# Reshaping a minibinder against a MerR-family regulator

The surface this binder covered was built mostly of helices, with hydrophobic side chains lying among charged and polar ones. It belonged to a MerR-family DNA-binding transcriptional regulator from Arcanobacterium, and the sequence used may represent just one domain of that protein.

Here is the target: MILYSQQLTKLTGASRKALRLYEDRGLLTAIGRDTNGWRIYTAEHLLRVATIKFLQESGLTLDDIAAVLADSQTSQPWDLAEQRLKARIAEAQEKLAVLQQLKNMRTHDADLPLYSPDISDMLNTLIEQGYPAEMAYRSGRILQFLEITLAPEQWQAILRLGRKEVTNIDDEIITLAREFVDLANVPASSPQIDQWRDKALSYTRAHPETVHTGFNSLGIEQNISTVLDNLWVNGLSPAQLRASAIFD

And here is the starting design, a helical minibinder of 71 residues: GLSIRERADQVVDQMADVLGTPNDDNARAMELLQQLYDLVQEAKDQGNDDDVEFVKFYIMAMKLIVLLFRF

The predicted pose of the binder on its target:
Amino acid sequence: MILYSQQLTKLTGASRKALRLYEDRGLLTAIGRDTNGWRIYTAEHLLRVATIKFLQESGLTLDDIAAVLADSQTSQPWDLAEQRLKARIAEAQEKLAVLQQLKNMRTHDADLPLYSPDISDMLNTLIEQGYPAEMAYRSGRILQFLEITLAPEQWQAILRLGRKEVTNIDDEIITLAREFVDLANVPASSPQIDQWRDKALSYTRAHPETVHTGFNSLGIEQNISTVLDNLWVNGLSPAQLRASAIFD
Amino acid sequence: GLSIRERADQVVDQMADVLGTPNDDNARAMELLQQLYDLVQEAKDQGNDDDVEFVKFYIMAMKLIVLLFRF
């Protein structure tokens, strides 16, 4: 049975770039080329690509995979792969335990979000200055997600910056936030949405180096930025969704 | 001398102080952000991928905090 690169990608889910990388690293070697110069593979190459993809998804580097596949008589590459998988299992179990603890806290009072003291202190500092509570709670959901998912030193950096940011919020930001809340009461066609967008863009232009657009501009993984965006936009009216699109 | 990570920590501490002050510190915030970009380049020049990702996280964190509380 003769296969080409297109069939390998389709059947294994490995991208064309991944197959190229495997070949460049010596992990995959075509049996030859056909009369048109196209690389030729076999069913055993299909199994090999699937194996490489599985090991890579399991957390092994390509160097580890090369060591495993070289038919080494030592167990060291397999022992390292096993240790990495065990570490990932332990991490996932720890995250699950934290999630279950947070779930239990929320079900105690289903109408009020239960934030850690660190997050609650920041949100209350905002609210005491006149920042709308429902906007503060939207940011609180993002902070809660980060508290659960970041390494401790990363979370401490977020807290350090956040605690200082909330101490003295610009009155113009508070006004923009209140006006954004009020957009929930207007139709999605209202010129008030455009007026709000113009004010928000004018503020952003005045602060271009410390302000950025949307979660997808942060340089984080796309699935994570999508989660953050969904956490933030949940429950917004059509008018508020249209207004917030300036941050895309 | 201080390590790249220790210097990045110092820049983040200084940025935290700027974030708690009036808006006319925008030039200082820009300077501190540039210092983090310079530290990323220094880590790249040393071939230290772990330090590159460490400092990049601080850049992301600064941008995130501003996004969360300023839009």

None of these binders was made or tested, so every structure and outcome you will meet is a prediction. Each mutant was built on the running best, initially the starting design, and compared with it.

## 1. D13S

When D13S was modeled, the stability of the complex was about the same. Asp13, on the binder's first helix, had formed a salt bridge with the target's Arg160, whereas the short, neutral serine found no lasting partner. The binder also shifted, losing Val12's contact with target Leu161 and bringing Phe54 against target Gln154. The salt bridge seemed dispensable, but with nothing gained, Asp13 stayed.

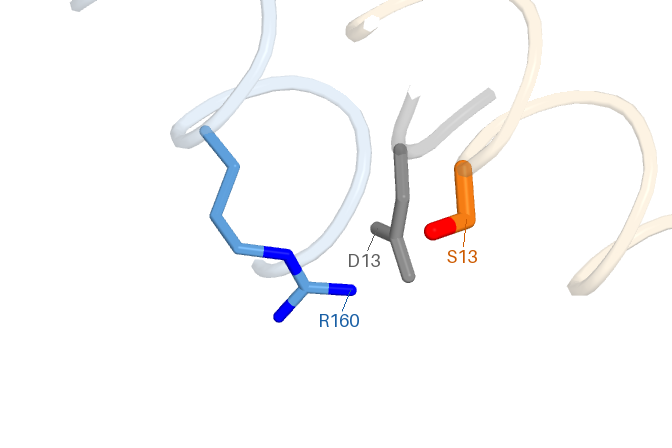
D13S is shown with the old side chain in gray, the new one in orange and the target's Arg160 in blue. The close-ups each come from a single predicted structure, whose polar contacts are dashed; the text goes by what most predictions agree on, which may be fewer bonds.

## 2. F57V + V66L

With F57V + V66L, the design ranked below the running best in predicted binding and was set aside. Both positions lay on the binder's third helix. Phe57 had spanned the target's Leu150, Gln154 and Ile158, while valine reached only Gln154. Val66 had rested on target Thr210, while leucine merely grazed Glu209 and Val211. Losing the broad aromatic ring was a plausible cost, but either mutation could have been responsible.

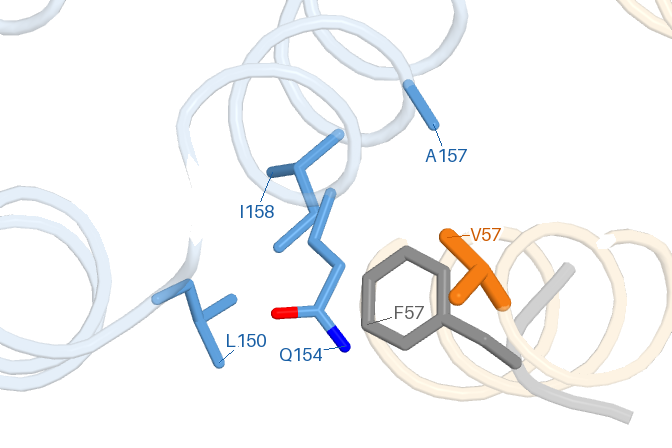
F57V is shown beside the target's Leu150, Gln154, Ala157 and Ile158.

## 3. N26S

The N26S mutation was predicted to boost affinity for the target. Asn26, on the binder's second helix, had only skimmed the target's Ala206, His207 and Pro208. Serine settled against Pro208 and made a hydrogen bond to neighboring Glu209, so the shorter polar side chain probably fitted this loop more closely. This mutant became the running best.

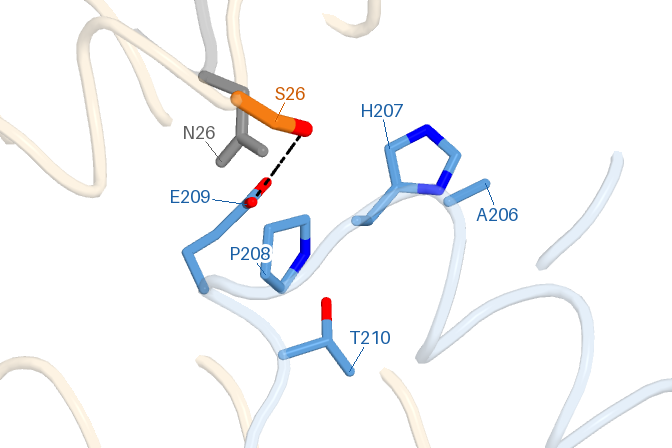
N26S appears with the target stretch from Ala206 to Thr210.

## 4. L68F

In the L68F variant, the predicted interaction was greatly weakened. Leu68, late in the binder's third helix, had nestled among the target's Ser139, Ile142, Leu143 and Phe215, with a backbone hydrogen bond to Ser139. Phenylalanine kept most of this and reached target Leu146, which the binder's Leu64 stopped touching. The contacts alone hardly explained so large a drop, though the rigid ring may have crowded the pocket. Leucine stayed.

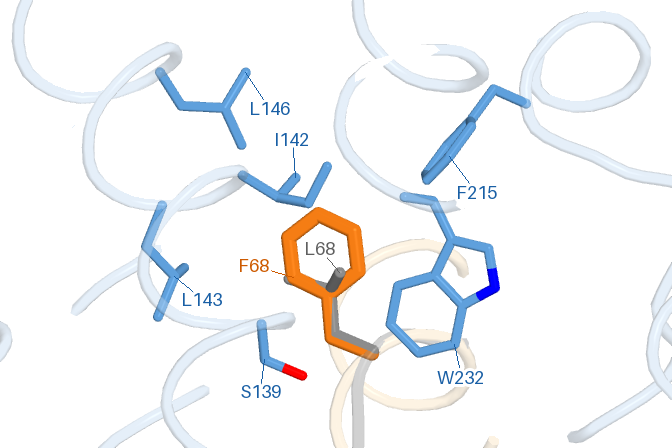
L68F is drawn among the target's Ser139, Ile142, Leu143, Leu146, Phe215 and Trp232.

## 5. A61I

When A61I was modeled, the complex was destabilized. Ala61, on the binder's third helix, had lightly brushed the target's Ile158 and Leu161. Isoleucine pressed against both and against Ala157, but notice what happened around it: binder Phe57 lost target Ile158, and binder Tyr58 lost target Ala157. The branched side chain may have wedged its neighbors away from the surface, and it was not kept.

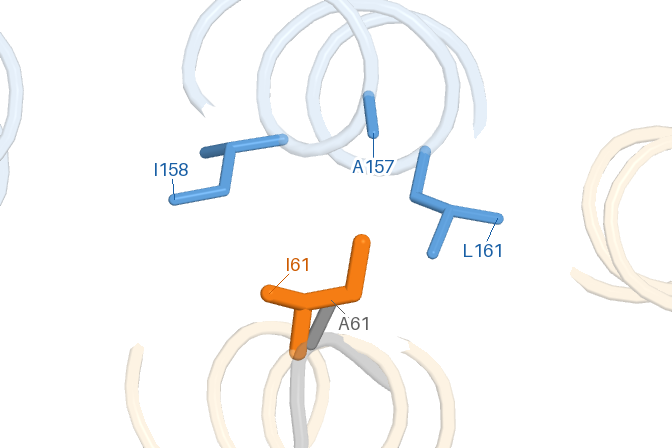
A61I is shown with the target's Ala157, Ile158 and Leu161.

## 6. L68E

With L68E, the binder was predicted to rank far below the running best. Glutamate held none of leucine's contacts with the target's Ser139, Ile142, Leu143 and Phe215, and even the backbone hydrogen bond disappeared. Contacts along the binder's first helix were rearranged too. A carboxylate is costly to strip of water, and this largely hydrophobic pocket presumably offered little in return. The mutation was dropped.

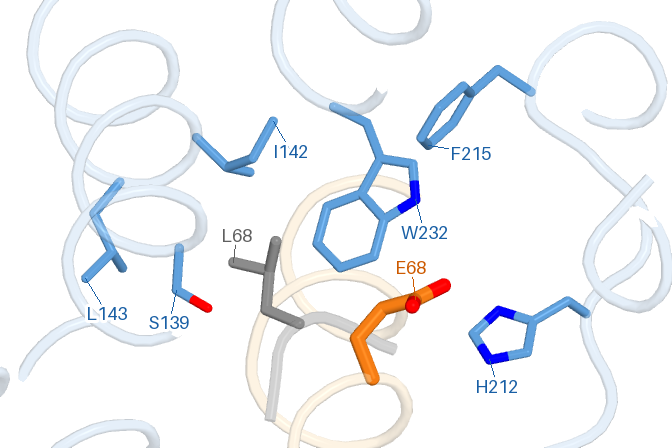
L68E appears with the target's Ser139, Ile142, Leu143, His212, Phe215 and Trp232.

## 7. G20Y + A61G

The G20Y + A61G pair compromised predicted affinity and was discarded. Gly20, ending the binder's first helix, had made a backbone hydrogen bond to target Asn168. Tyrosine hydrogen-bonded to the target's Glu165 and Asn168 and lay along its loop through Asp170. At binder position 61, glycine made only glancing contact, as alanine had. Elsewhere, binder Ser26 lost its hydrogen bond to target Glu209. The tyrosine may have displaced the binder, or glycine may have loosened the third helix; the pair could not separate these possibilities.

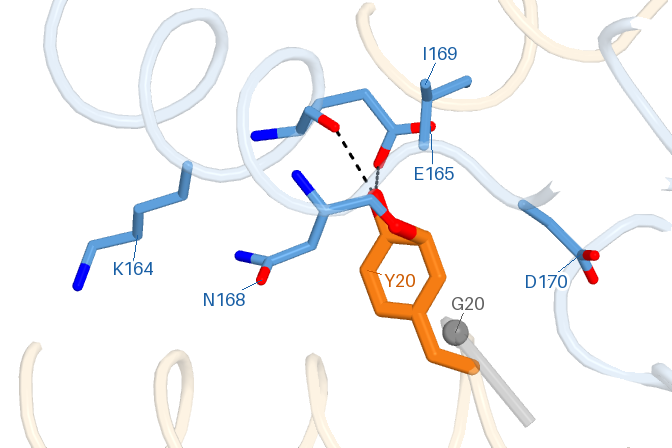
G20Y is shown near the target's Glu165, Asn168, Ile169 and Asp170, with the old binder laid onto the new pose.

## 8. L67K

In the L67K variant, the modeled interaction was strengthened. Leu67, on the binder's third helix, had leaned on the target's Phe215. Lysine kept that contact and added a hydrogen bond to the backbone of target Thr213. You can think of lysine as a hydrocarbon stalk with a polar tip, a combination that likely suited an aromatic ring beside an available backbone carbonyl. L67K joined N26S in the running best.

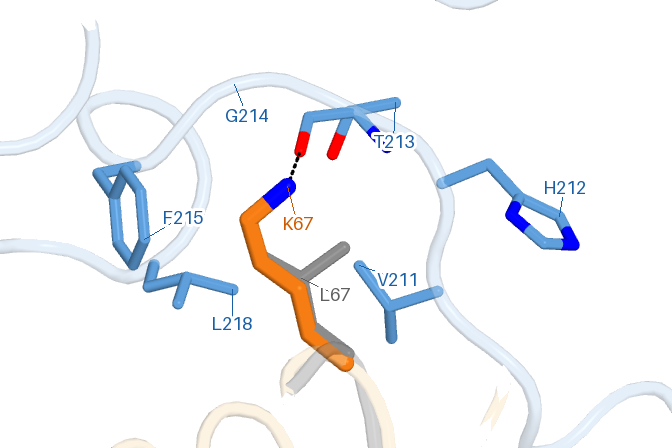
L67K is drawn beside the target's Val211 through Phe215, along with Leu218.

## 9. M15W

Modeling M15W gave a less stable complex. Met15, on the binder's first helix, had lain against the target's Leu161, but tryptophan scarcely reached that residue or Glu209. The binder's Asp24 also lost a hydrogen bond to target Tyr203. Flexible methionine probably followed the surface in a way the stiff indole could not, and it was retained.

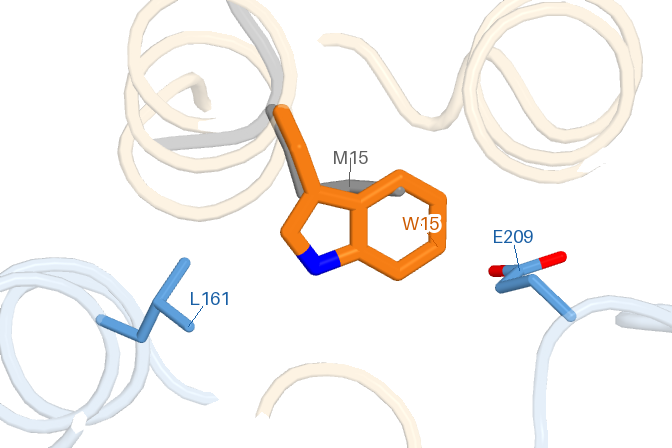
M15W appears with the target's Leu161 and Glu209.

## 10. V12L + D24K

With V12L + D24K, the design ranked above the running best in predicted binding. On the binder's first helix, Leu12 kept valine's contacts with target Arg160 and Leu161 and added Ala157. In the following loop, binder Asp24 had hydrogen-bonded to the target's Tyr203 and His207, but sat close to its negatively charged Asp170 and Glu209. Lysine instead formed a salt bridge with target Glu165 and a hydrogen bond to the backbone of Asn168.

Trading repulsion for attraction was an appealing explanation, although the larger leucine could also have contributed. Both mutations were carried forward.

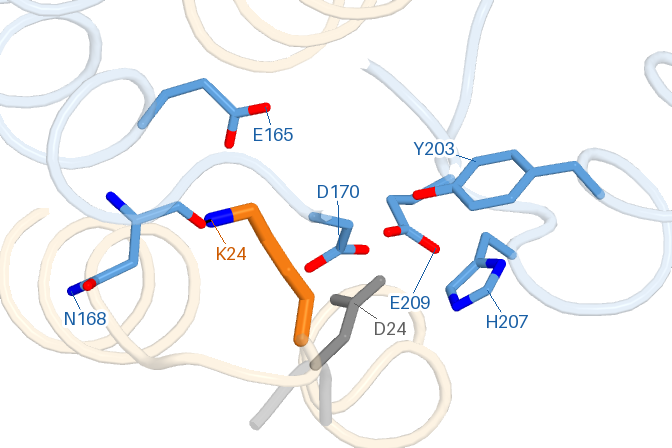
D24K is shown among the target's Glu165, Asn168, Asp170, Tyr203, His207 and Glu209.

## 11. V66T

The V66T mutation left predicted affinity essentially intact. The binder's Val66 had rested on the target loop at Glu209, Thr210 and Val211. Threonine, similar in shape, stayed against that loop and hydrogen-bonded to the backbone of Glu209 and Val211. Meanwhile, binder Lys24 lost its salt bridge with target Glu165. Gains and losses may have canceled, and valine remained.

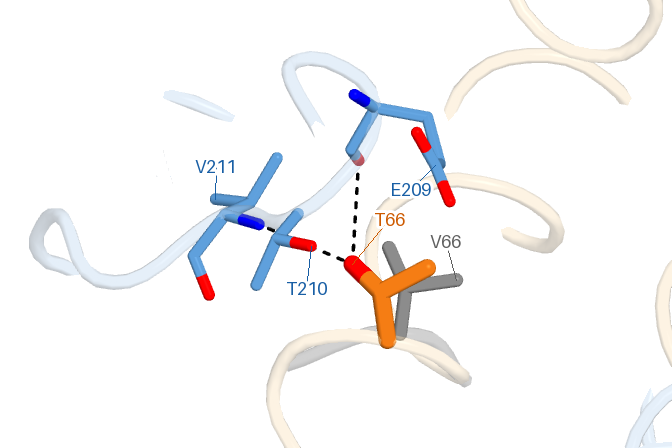
V66T is drawn with the target's Glu209, Thr210 and Val211.

## 12. K67R

In the K67R variant, the computed interaction was preserved. Like lysine, arginine touched the target's Val211, Phe215 and Trp232 and hydrogen-bonded to the backbone of Thr213. It also reached His212 and Leu218, while the binder's Val66 slipped off target Glu209 and Val211. Either long, positively charged side chain seemed able to do this job, so Lys67 stayed.

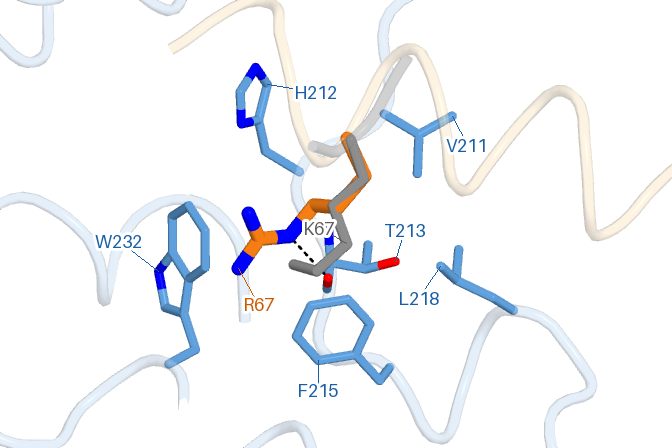
K67R appears among the target's Val211, His212, Thr213, Phe215, Leu218 and Trp232.

## 13. M62Y

When M62Y was modeled, the complex was about as stable as before. Met62, on the binder's third helix, had contacted the target's Leu161, whereas tyrosine lay against its Glu209. Binder Met15 lost hold of Leu161 as well, and binder Leu19 picked up target Lys164. This looked like an even exchange, and the running best was unchanged.

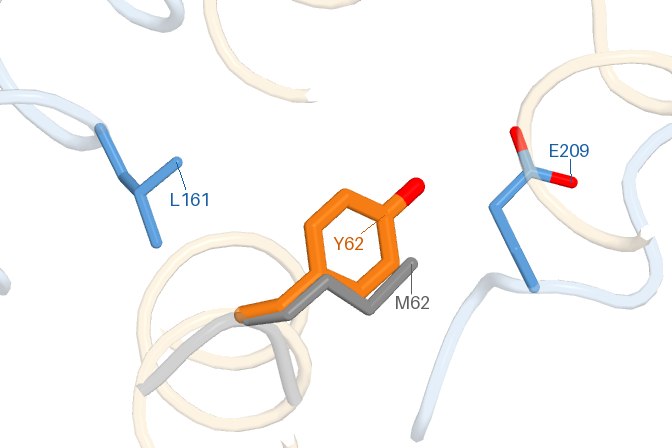
M62Y is shown with the target's Leu161 and Glu209.

## 14. L68T

With L68T, the binder was predicted to rank alongside the running best. Threonine kept the backbone hydrogen bond to target Ser139 and the contacts with Ser139, Ile142 and Leu143, but fell short of Phe215 and Trp232, which leucine had reached. Set beside phenylalanine and glutamate, this suggested that the pocket accepted a smaller neutral residue much more readily than bulk or negative charge. Leu68 was retained.

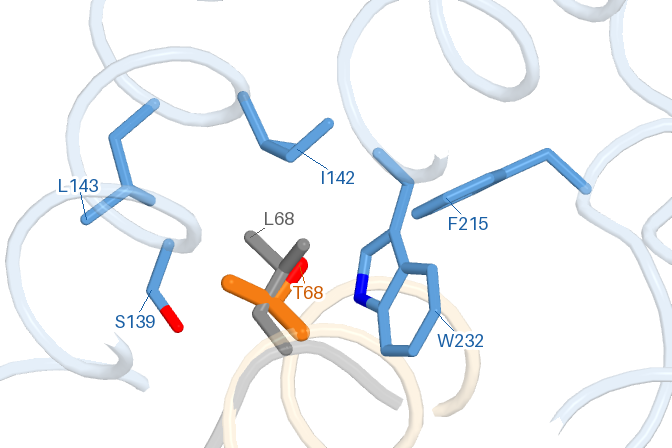
L68T is drawn among the target's Ser139, Ile142, Leu143, Phe215 and Trp232.

## 15. F71I

The F71I mutation was predicted to spare affinity. Phe71, the binder's last residue, had sat among the target's Leu176, Trp196, Ala200, Tyr203 and His212. Isoleucine exchanged Tyr203 for Ile173 and added a backbone hydrogen bond to target Arg138, while binder Arg70 lost hydrogen bonds to target Tyr131 and Thr210. An aromatic ring was apparently optional in this hydrophobic patch, but isoleucine offered no advantage and was not adopted.

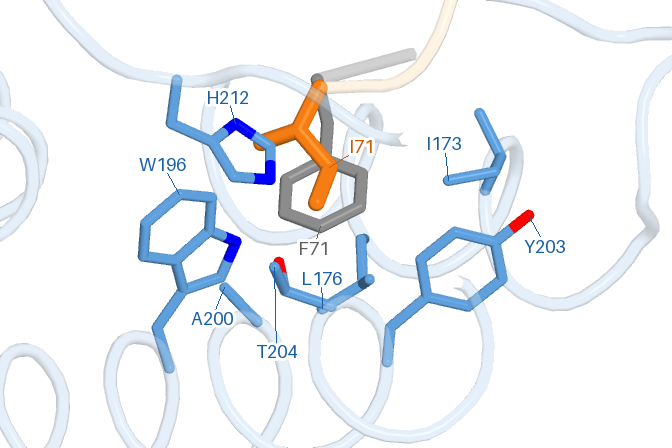
F71I appears with the target's Ile173, Leu176, Trp196, Ala200, Tyr203 and His212.

## 16. P22T + K24R

In the P22T + K24R variant, the predicted interaction held steady. Both positions lay in the loop after the binder's first helix. Pro22 had rested on the target's Asn168, which threonine only brushed. Arginine reproduced lysine's salt bridge with target Glu165 and its hydrogen bond to the Asn168 backbone, which may explain why so little changed. Neither mutation was carried forward.

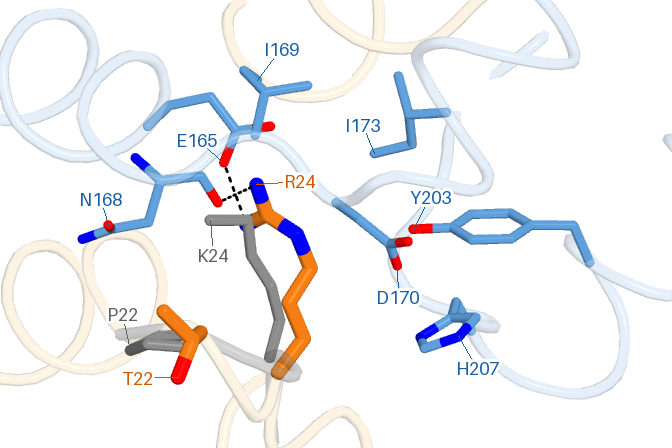
P22T + K24R is shown with target residues including Glu165, Asn168 and Asp170.

## 17. P22W

When P22W was modeled, the stability of the complex was essentially unaffected. Tryptophan lay against the target's Asn168, just as proline had, and found no further partner despite its size. Together with the threonine variant, this pointed to a permissive spot in the binder's loop. Proline stayed.

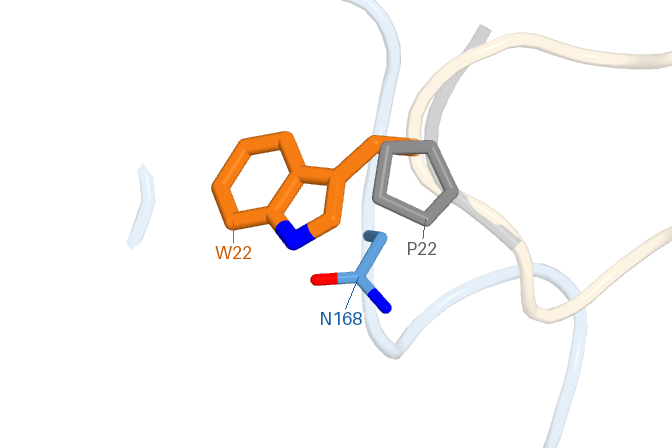
P22W is drawn beside the target's Asn168.

## 18. L64I

With L64I, predicted binding was about level with the running best. Leu64, on the binder's third helix, had touched the target's Leu146, Ile158, Phe215 and Leu218. Isoleucine kept Leu146 and Ile158 and traded the others for Ile220, while binder Asp17 gained a salt bridge with target Lys164. This hydrophobic surface seemed to accommodate either isomer, and leucine remained.

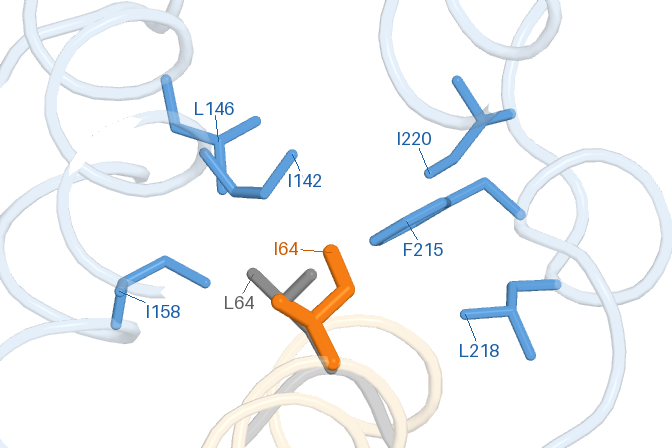
L64I appears among the target's Ile142, Leu146, Ile158, Phe215, Leu218 and Ile220.

## What this target wanted from a binder

The best design overall was mutant 10, which carried V12L + D24K + N26S + L67K. It ranked far above the start in predicted binding, and its interface was modeled with confidence.

Here is its sequence: GLSIRERADQVLDQMADVLGTPNKDSARAMELLQQLYDLVQEAKDQGNDDDVEFVKFYIMAMKLIVKLFRF

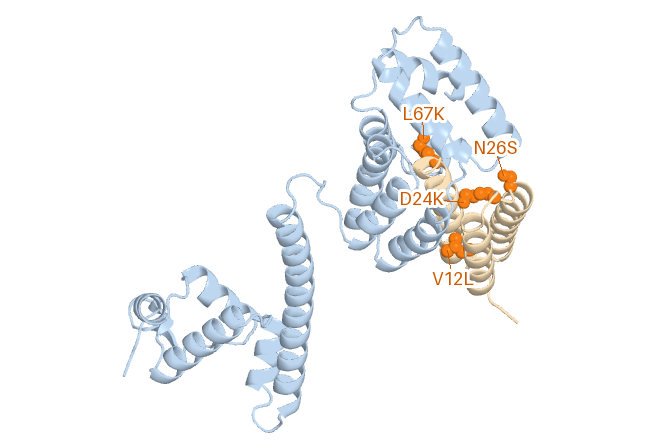
The whole final complex is shown with the target in pale blue, the binder in pale orange and the side chains that differ from the start as orange spheres.

So what should you take away? The binder's third helix and tail carried the hydrophobic center of the interface, through Phe57, Met60, Leu64, Ile65, Leu68, Phe69 and Phe71. Of these, positions 60, 65 and 69 were never varied, so their role rested on modeled contacts alone. The predictions accepted isoleucine at 64 and 71, and favored an uncharged side chain of modest size, leucine or threonine, at 68. Against the target helix bearing Leu161, they favored a small alanine at binder position 61 and a flexible methionine at 15.

Around that center, the predictions favored well-placed polar groups: serine at binder position 26 for the target's Glu209, and lysine or arginine at 67 for the backbone of target Thr213. They also favored a positive residue at binder position 24, facing target Glu165, together with leucine at 12, although those contributions were never separated.

The clearest things to avoid were an aromatic ring or a negative charge at binder position 68, followed by extra bulk at 15 or 61 and the pairs F57V + V66L and G20Y + A61G. Added contacts did not reliably improve predicted binding. The predictions favored side chains that matched the local space and charge while leaving the hydrophobic center seated.